# Designing a minibinder against a NUDIX domain-containing protein

The target is a NUDIX domain-containing protein from Streptomycetaceae, with this sequence: MTPHTPAGPVRAAGCVLWRRAPSGDGIELALVHRPKYGDWSWPKGKLNRAEREDARCGERRAARREVREETGMECELGAPLPTMRYLAQGRPKVVSYWAAEATDGEFAVNREVDRLLWLSPRDARRHLTYDHDRPLVDALLNTLHQVCD

The starting design is a minibinder of 75 residues: DEKKEKIKELWKEFEKKVKKLVKELKEENPDKEKIYSLYQKEAMKVEVYMNANGYADEFKETMFKKDEKYAVIFQ

Modelled complex:
């Protein structure tokens, strides 16, 4: 029987999900609220077994799946963003992130997420609960300068 | 090409440094948090270069395998 308990880090994937602001100027970033933890963060979640076993595409599939599950949005993945590596309760955690443009869909409350906010980059920085999430705002903005050209 | 040769060099330096970290884990009373922090820094050195040069997908695939190879660091 292959390991049922992972020997390596907790693996997760997610997105900095963005859209053009309805006001017509700038962009907005999606933050999700998890009532179990009372926090605001990027949409992300653990890789399932099939995703962990696919080193080539598994993390991308997980990132897109987690956006769909947590925000109700379909998205187009763009540039990869820096990987976040930190300890959670003494256990190493690795979160792979992607820039993702929202293309379709609508948020509905679900098992893990009860609110979604679309915020300017400035407001997103202030609203994120954890310091380790904040650098991804700038990482996203840097990738969009290249894409907009 | 020049970029591919640099990437090979970066991965060689990564392996060299990380093998030393694994040896430190075998010492009496290793500083696990420091060792993990150093592992993260070595990974980031490679990530920054590969992302900037159009190899971001290759980095993530390769680094996924490195994390598996060096799973002992995550205990």
């Amino acid at each position: 029987m292959t390991p049922h308990t992972p020997a390596g880090p907790v693996r997760a994937a997610g997105c900095v999900l963005w859209r053009r602001a309805p006001s017509g100027d700038g962009i907005e970033l999606a933050l999700v609220h998890r009532p179990k933890y009372g926090d605001w963060s990027w949409p992300k979640g653990k890789l399932n077994r099939a995703e962990r076993e696919d080193a080539r595409c598994g993390e991308r599939r997980a990132a897109r799946r987690e956006v769909r599950e947590e925000t109700g949005m379909e998205c187009e993945l763009g540039a990869p963003l820096p990987t976040m590596r930190y300890l959670a309760q003494g256990r190493p955690k690795v979160v792979s992130y992607w820039a993702a443009e929202a293309t379709d869909g609508e948020f509905a409350v679900n098992r893990e997420v009860d609110r979604l906010l679309w915020l300017s980059p400035r407001d997103a920085r202030r609203h994120l609960t954890y310091d380790h999430d904040r650098p991804l705002v700038d990482a996203l903005l840097n990738t969009l300068h290249q894409v907009c050209d | 090409d020049e970029k591919k040769e640099k990437i090979k060099e970066l991965w060689k330096e990564f392996e060299k440094k990380v093998k030393k970290l694994v040896k430190e884990l075998k010492e009496e009373n290793p500083d696990k948090e420091k060792i993990y922090s150093l592992y993260q820094k070595e990974a980031m050195k490679v990530e920054v270069y590969m992302n900037a040069n159009g190899y971001a997908d290759e980095f993530k695939e390769t680094m996924f395998k490195k994390d598996e190879k060096y799973a002992v660091i995550f205990q």

The site centers on a target strand running from Met84 to Leu87, together with the preceding loop, which carries Thr83. Neighboring strands supply Arg11, Pro92 and Trp98, and a helix supplies Glu59 and Arg60. The binder's second helix lies along the central strand, while its third reaches from the target's helix to the loop near its N-terminus.

Each candidate is made from the best design so far, called the template, and compared with it. All structures and outcomes here come from computational prediction, and none is measured in an assay.

## The Thr83 loop and the Arg56 flank

The first candidate carries E47F, and predicted affinity decreases sharply. In the template, binder Glu47 on helix 2 hydrogen bonds to the backbone and side chain of target Thr83. Phenylalanine has no polar atoms to offer in its place, which probably explains why the candidate cannot be placed reliably on the target.

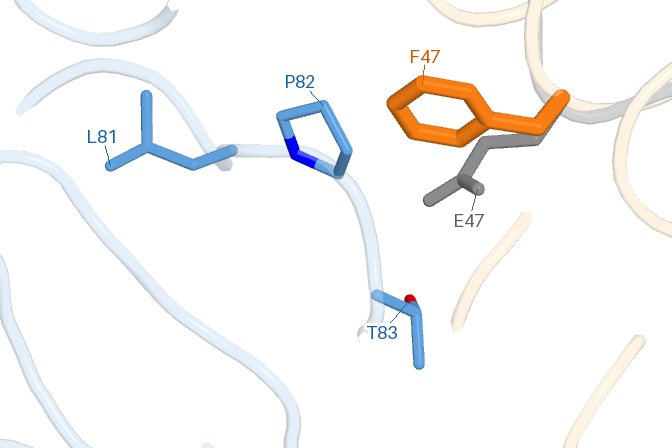
E47F near target Leu81, Pro82 and Thr83, with the candidate laid onto the template's pose, the old side chain in gray, the new one in orange and target residues in blue. Only one of the repeated predictions is pictured each time, with dashes for its possible hydrogen bonds; the text follows the consensus of the predictions, so the two can differ.

On helix 3, E61K is predicted to be harmful. Binder Glu61 rests against target Arg56, whereas lysine finds no lasting partner. Binder Phe64 and Phe74 also lose their contacts with target Ala55 and Gly8, respectively. Placing a positive charge near an arginine may contribute.

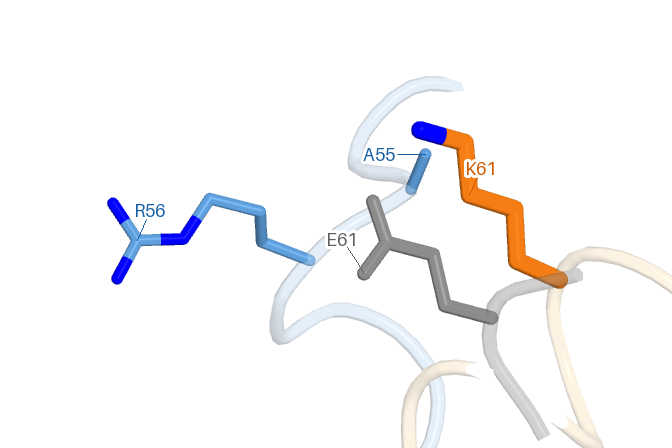
E61K beside target Ala55 and Arg56.

A neutral replacement at the same position, E61N, also decreases predicted affinity. Asparagine likewise fails to hold target Arg56, and binder Phe64 again leaves target Ala55. Repulsion cannot account for both results, so the likelier common cause is the loss of an acidic side chain that suits the arginine.

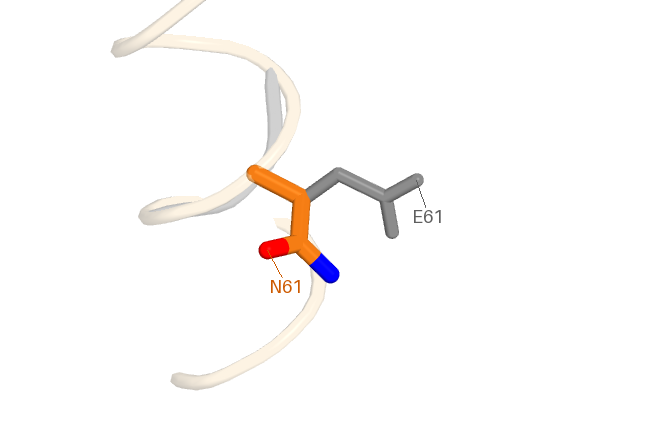
E61N, with the old binder laid onto the new pose and no target residue near enough to draw.

The mutation E47Q is predicted to destabilize the complex severely. Binder Glu47's hydrogen bonding to target Thr83 gives way to a model with no dependable binding position. Glutamine is close to glutamate in size, but it is uncharged and exchanges an acceptor oxygen for a donor group. The site therefore appears to need the carboxylate itself.

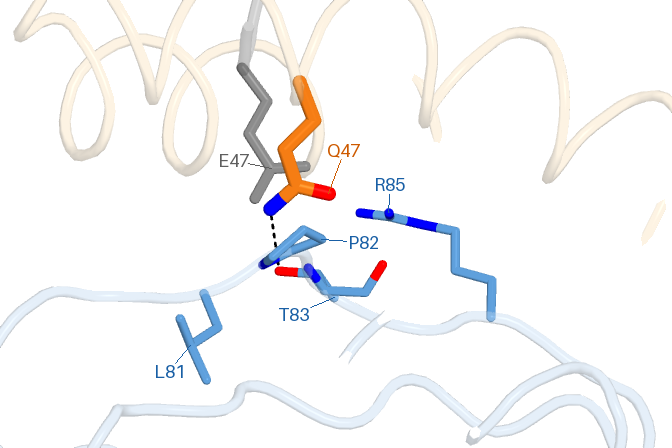
E47Q with target Leu81, Pro82, Thr83 and Arg85.

## Helix 3 along Arg11 and Arg85

With F64L, predicted affinity decreases. Binder Phe64 lies against target Arg11, Arg52, Ala55 and Glu59, and its backbone hydrogen bonds to Arg11. The smaller leucine only grazes that arginine, which also loses its salt bridge to binder Asp67. In this template, the weaker hold on Arg11 is a plausible cause.

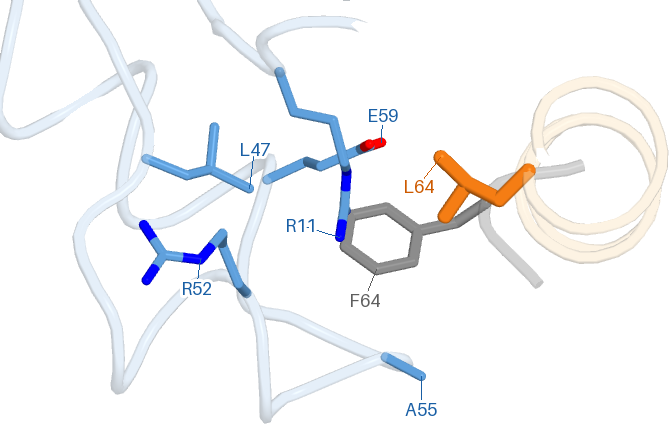
F64L among target Arg11, Leu47, Arg52, Ala55 and Glu59.

Farther along helix 3, A71G is predicted to stabilize the complex greatly. The position itself makes little contact: alanine brushes target Ala7 and Gly8, and glycine brushes Pro9 and Pro92. Elsewhere, binder Tyr39 settles against target Arg85, and binder Gln40 gains hydrogen bonds to Arg85 and the Thr83 backbone. Binder Asp67 gives up its salt bridge to target Arg11, and binder Phe74 leaves target Gly8 and Pro9.

Glycine usually costs a helix some stability, but removing the methyl group may let the binder seat more closely around Arg85. The new bond to Thr83 is unlikely to be the whole explanation, since it also appears with E61K, E61N and F64L. This candidate becomes the template.

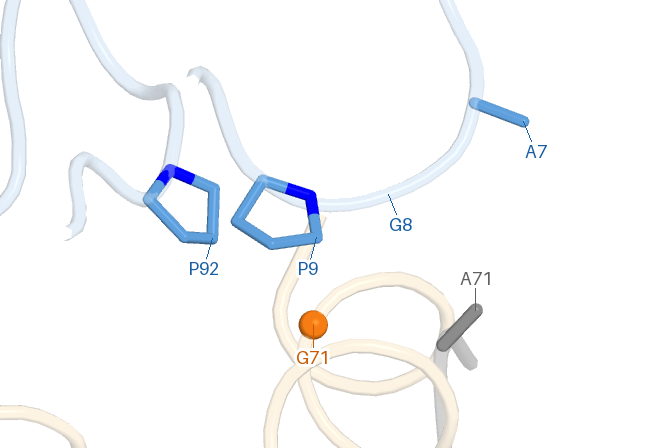
A71G near target Ala7, Gly8, Pro9 and Pro92.

The next candidate, M63Q, has lower predicted affinity. Both methionine and glutamine lie against target Arg85 from helix 3, but binder Asp67 no longer packs against that residue. The nonpolar methionine may be a better neighbor for the hydrocarbon portion of the arginine.

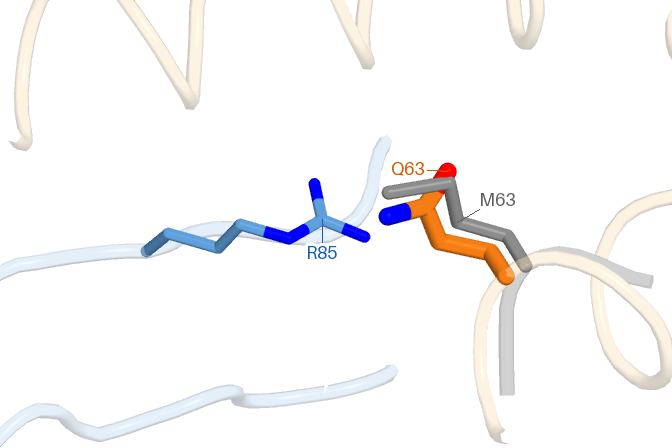
M63Q beside target Arg85.

## The central strand and its neighbors

Together, K32L and K60S are predicted to be very harmful. Binder Lys32 on helix 2 only skims target Leu87, while binder Lys60 on helix 3 hydrogen bonds to target Thr83 and leans on Trp98. The candidate has no reliable docked arrangement. Serine is probably too short to reach those partners, although the paired change cannot separate the two effects.

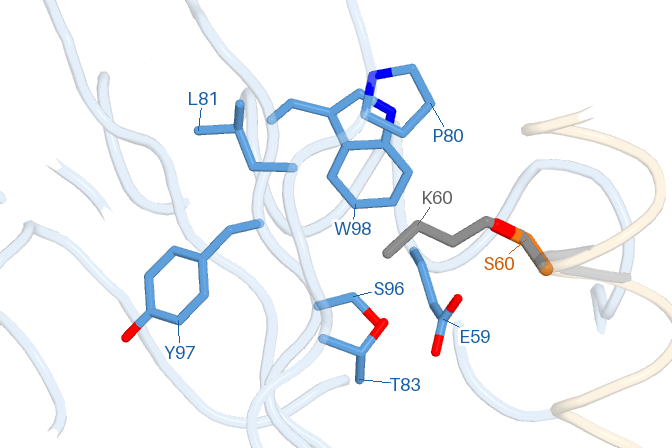
K60S laid onto the template's pose, with target residues including Glu59, Thr83, Ser96 and Trp98.

Combining Q40L with D57E decreases predicted affinity steeply. In the template, binder Gln40 hydrogen bonds to target Arg85 and the Thr83 backbone, and binder Asp57 forms a salt bridge with target Arg60. With both replaced, the binder's placement becomes uncertain. Leucine's side chain cannot hydrogen bond, and glutamate moves the charge outward, so either could be responsible.

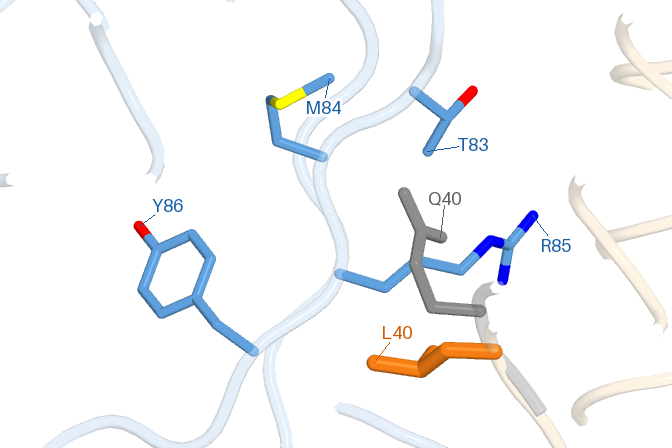
Q40L with target Thr83, Met84, Arg85 and Tyr86.

The helix 2 pair Y36M and E47Y is predicted to destabilize the complex strongly. Binder Tyr36 covers target Arg85, Tyr86, Leu87 and Pro92, and methionine keeps all but Leu87. Binder Tyr47 meets target Pro82 and Ala139 but lacks glutamate's bonds to Thr83. The binder shifts, gaining contacts with target Met84 and Gln146 while its Phe64 leaves target Arg11. The result fits the earlier losses at position 47, though Y36M may share the cost.

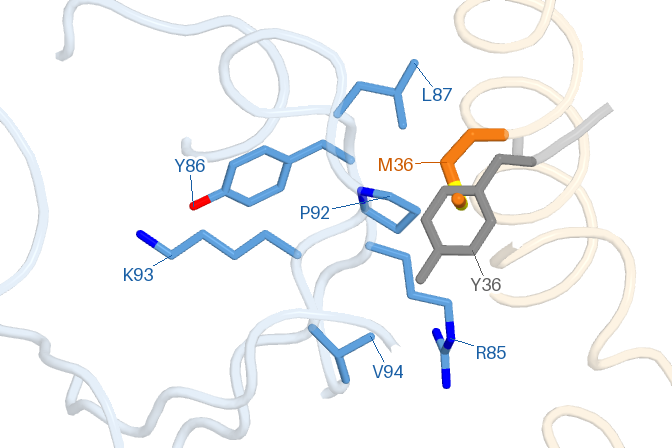
Y36M with target residues including Arg85, Tyr86, Leu87 and Pro92.

## The N-terminal loop and the Arg85 surface

At the binder's C-terminus, Q75R is predicted to be harmless, with no clear gain. Binder Gln75 contacts target Ala7 and Pro92 and hydrogen bonds to the Gly8 backbone. Arginine makes only glancing contact with target Ala7, Gly90 and Pro92, which suggests that glutamine's interactions add little. The template keeps Gln75.

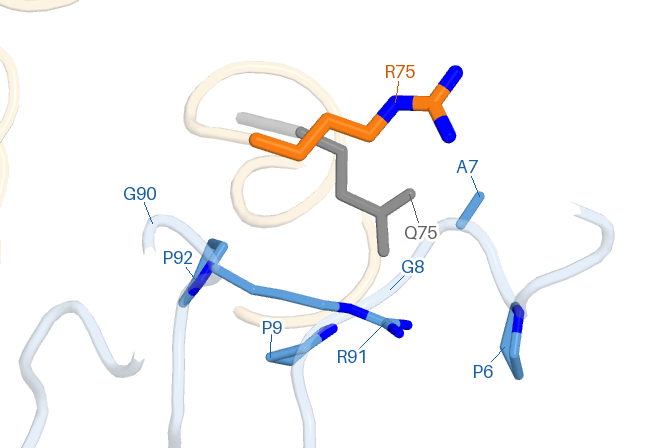
Q75R near the target segments Pro6 to Pro9 and Gly90 to Pro92.

When Q40N and F64E are introduced together, predicted affinity increases. The shorter binder Asn40 hydrogen bonds to the backbone of target Arg85, replacing glutamine's bonds to the Arg85 side chain and Thr83 backbone. Binder Ala43 and Met44 gain packing against target Arg85 and Met84, respectively, perhaps because helix 2 can approach more closely.

Binder Glu64 makes only light contact with target Arg11, less than phenylalanine does, although its negative charge may suit that neighbor in a way leucine cannot. Neither mutation is tested alone, so the gain belongs to the pair. Both join A71G in the template.

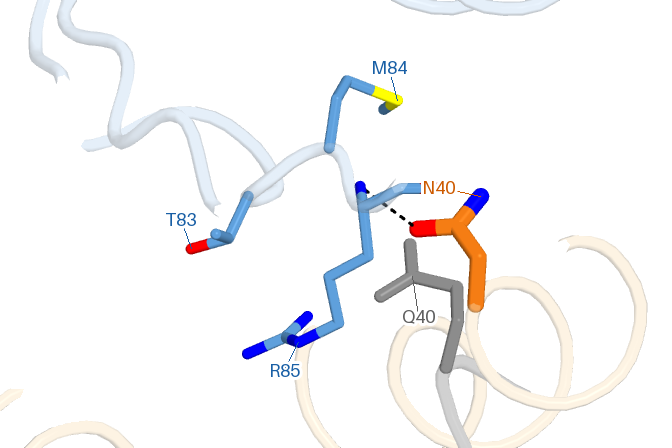
Q40N beside target Thr83, Met84 and Arg85.

In helix 1, W11F is predicted to be helpful. Neither aromatic side chain has a persistent contact with the target. In the new model, binder Lys60 picks up a hydrogen bond to target Thr83, and binder Met63 leaves target Arg85. Altered packing within the binder is possible, but the contacts do not establish a cause. The mutation is carried forward.

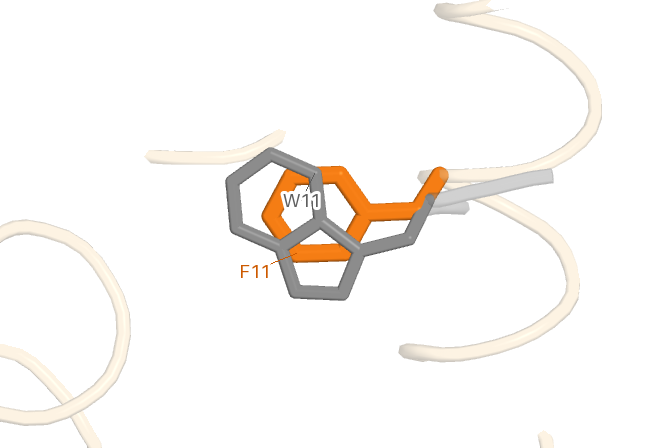
W11F, with no target residue close enough to be shown.

Pairing G71K with Q75F brings a large decrease in predicted affinity. Binder Gly71 lightly touches target Pro92, and binder Gln75 now contacts target Pro6 and Pro92 and bonds to the Ala7 backbone. No trustworthy arrangement emerges for the candidate. Because position 75 has tolerated arginine and position 71 favors glycine over alanine, crowding by lysine is a reasonable but unproven explanation.

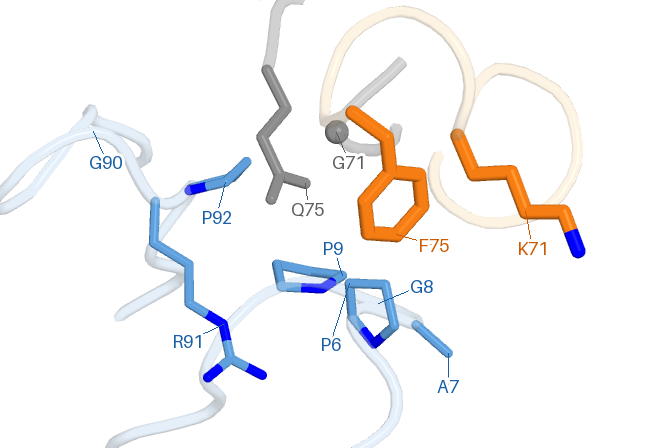
G71K and Q75F near target Pro6 to Pro9 and Gly90 to Pro92.

The helix 3 mutation D67W is predicted to be highly destabilizing. Tryptophan preserves the packing of binder Asp67 against target Arg85 and Val94 but cannot form its salt bridge to Arg85. Binder Glu47 pairs with that arginine instead and loses its hydrogen bond to the target's Thr83 side chain. Replacing a small acid with a bulky ring thus seems to disturb a neighboring anchor as well.

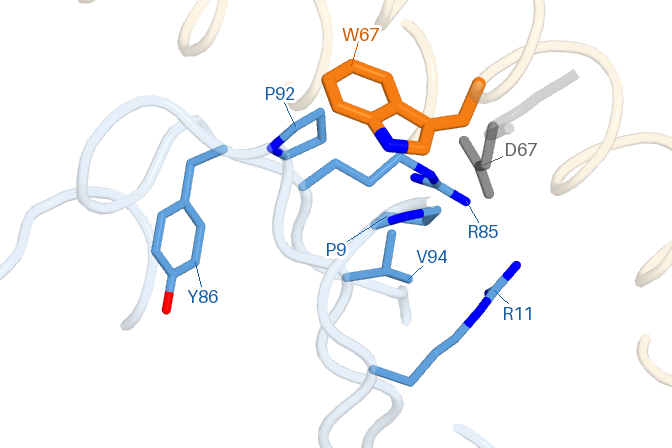
D67W with target residues including Arg11, Arg85 and Val94.

Predicted affinity also decreases greatly with N40Y. Tyrosine lies against target Met84 and Arg85 but lacks asparagine's hydrogen bond to the strand backbone. Binder Met44 loses target Met84, and target Arg11 loses both the backbone hydrogen bond from binder Glu64 and the salt bridge from binder Glu68 that it has in this template. The large ring may prevent the helices from seating closely.

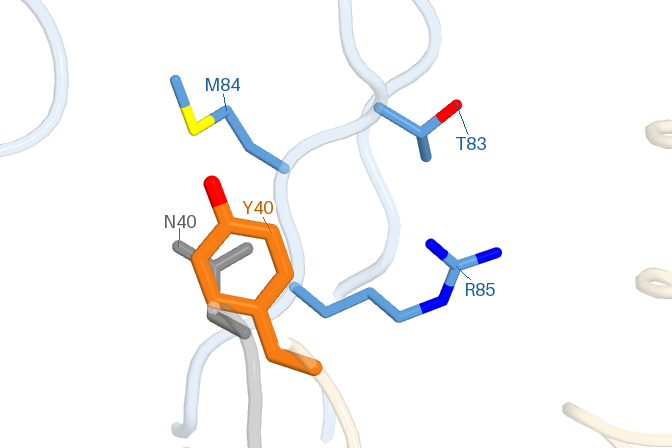
N40Y next to target Thr83, Met84 and Arg85.

## The polar patch around Thr83 and Ser96

A candidate with E47Y and K60V is predicted to be severely harmed. In the template, both binder residues hydrogen bond to target Thr83. Lys60 also bonds to target Ser96, forms a salt bridge with Glu59 and rests on Trp98. After mutation the binder shifts: its Tyr47 bonds to the backbone of target Pro80 and contacts Leu81, Pro82 and Ala139, while its Val60 reaches only Pro80. These contacts apparently cannot replace the polar network.

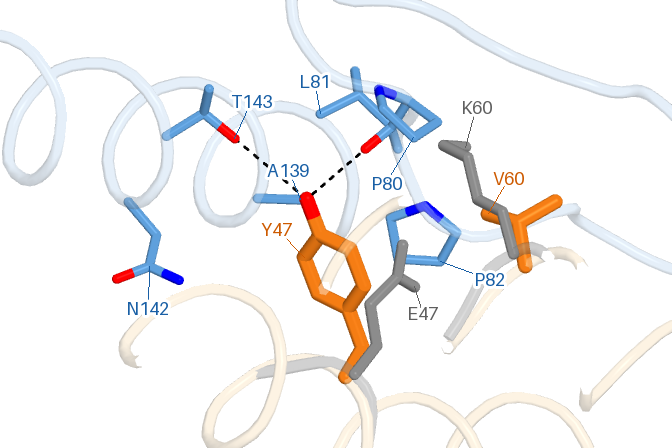
E47Y and K60V, with the old binder laid onto the new pose and target residues including Pro80, Leu81, Pro82 and Ala139.

The single mutation K60Y is predicted to destabilize the complex. Tyrosine makes no sustained target contact, abandoning lysine's interactions with target Glu59, Thr83, Ser96 and Trp98. This candidate isolates binder position 60 and suggests that a long, flexible, positively charged side chain fits the patch. Lys60 is retained.

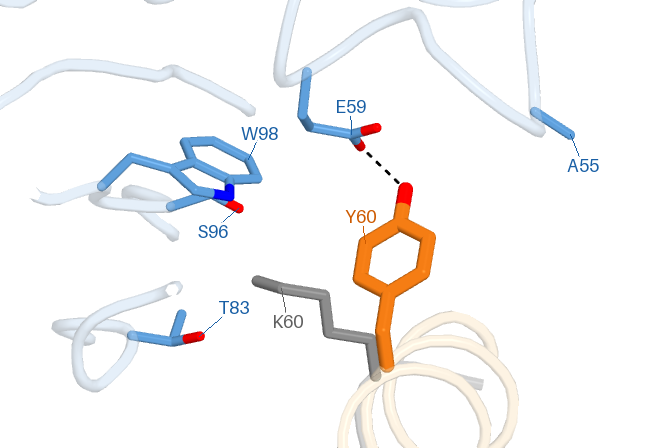
K60Y among target Ala55, Glu59, Thr83, Ser96 and Trp98.

## The interface as a whole

The best design carries W11F, Q40N, F64E and A71G, and its predicted affinity is far higher than that of the starting design. Its interface is modelled with confidence.

Its sequence is: DEKKEKIKELFKEFEKKVKKLVKELKEENPDKEKIYSLYNKEAMKVEVYMNANGYADEFKETMEKKDEKYGVIFQ

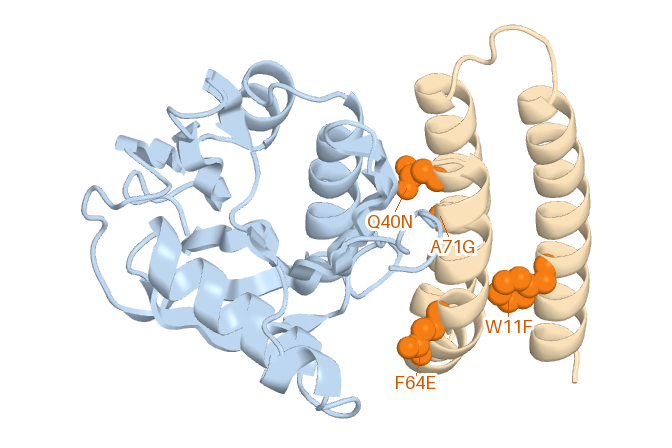
The final complex, with the target in pale blue, the binder in pale orange and side chains that differ from the start as orange spheres.

The predictions favor a binder that satisfies the polar groups around target Thr83 and Arg85. Binder position 47 calls for glutamate to bond with Thr83, and even glutamine is a poor substitute. Position 60 favors lysine, which links target Glu59, Thr83 and Ser96. Position 67 favors aspartate as a partner for target Arg85, and position 40 favors an amide that can bond to the target backbone, with asparagine doing best alongside Glu64.

Around these anchors, binder Tyr36, Tyr39, Ala43 and Met44 pack along the central strand, while binder Glu64 and Glu68 engage target Arg11. The predictions also favor keeping binder Glu61 and Met63, and placing glycine at position 71 and phenylalanine at position 11, although these last two make little or no contact. Position 75 appears more permissive.

The changes to avoid are aromatic or aliphatic replacements for the polar anchors, removal of their charges and, probably, added bulk at position 71. In these models, extra packing does not repay the loss of a well-placed hydrogen bond or salt bridge.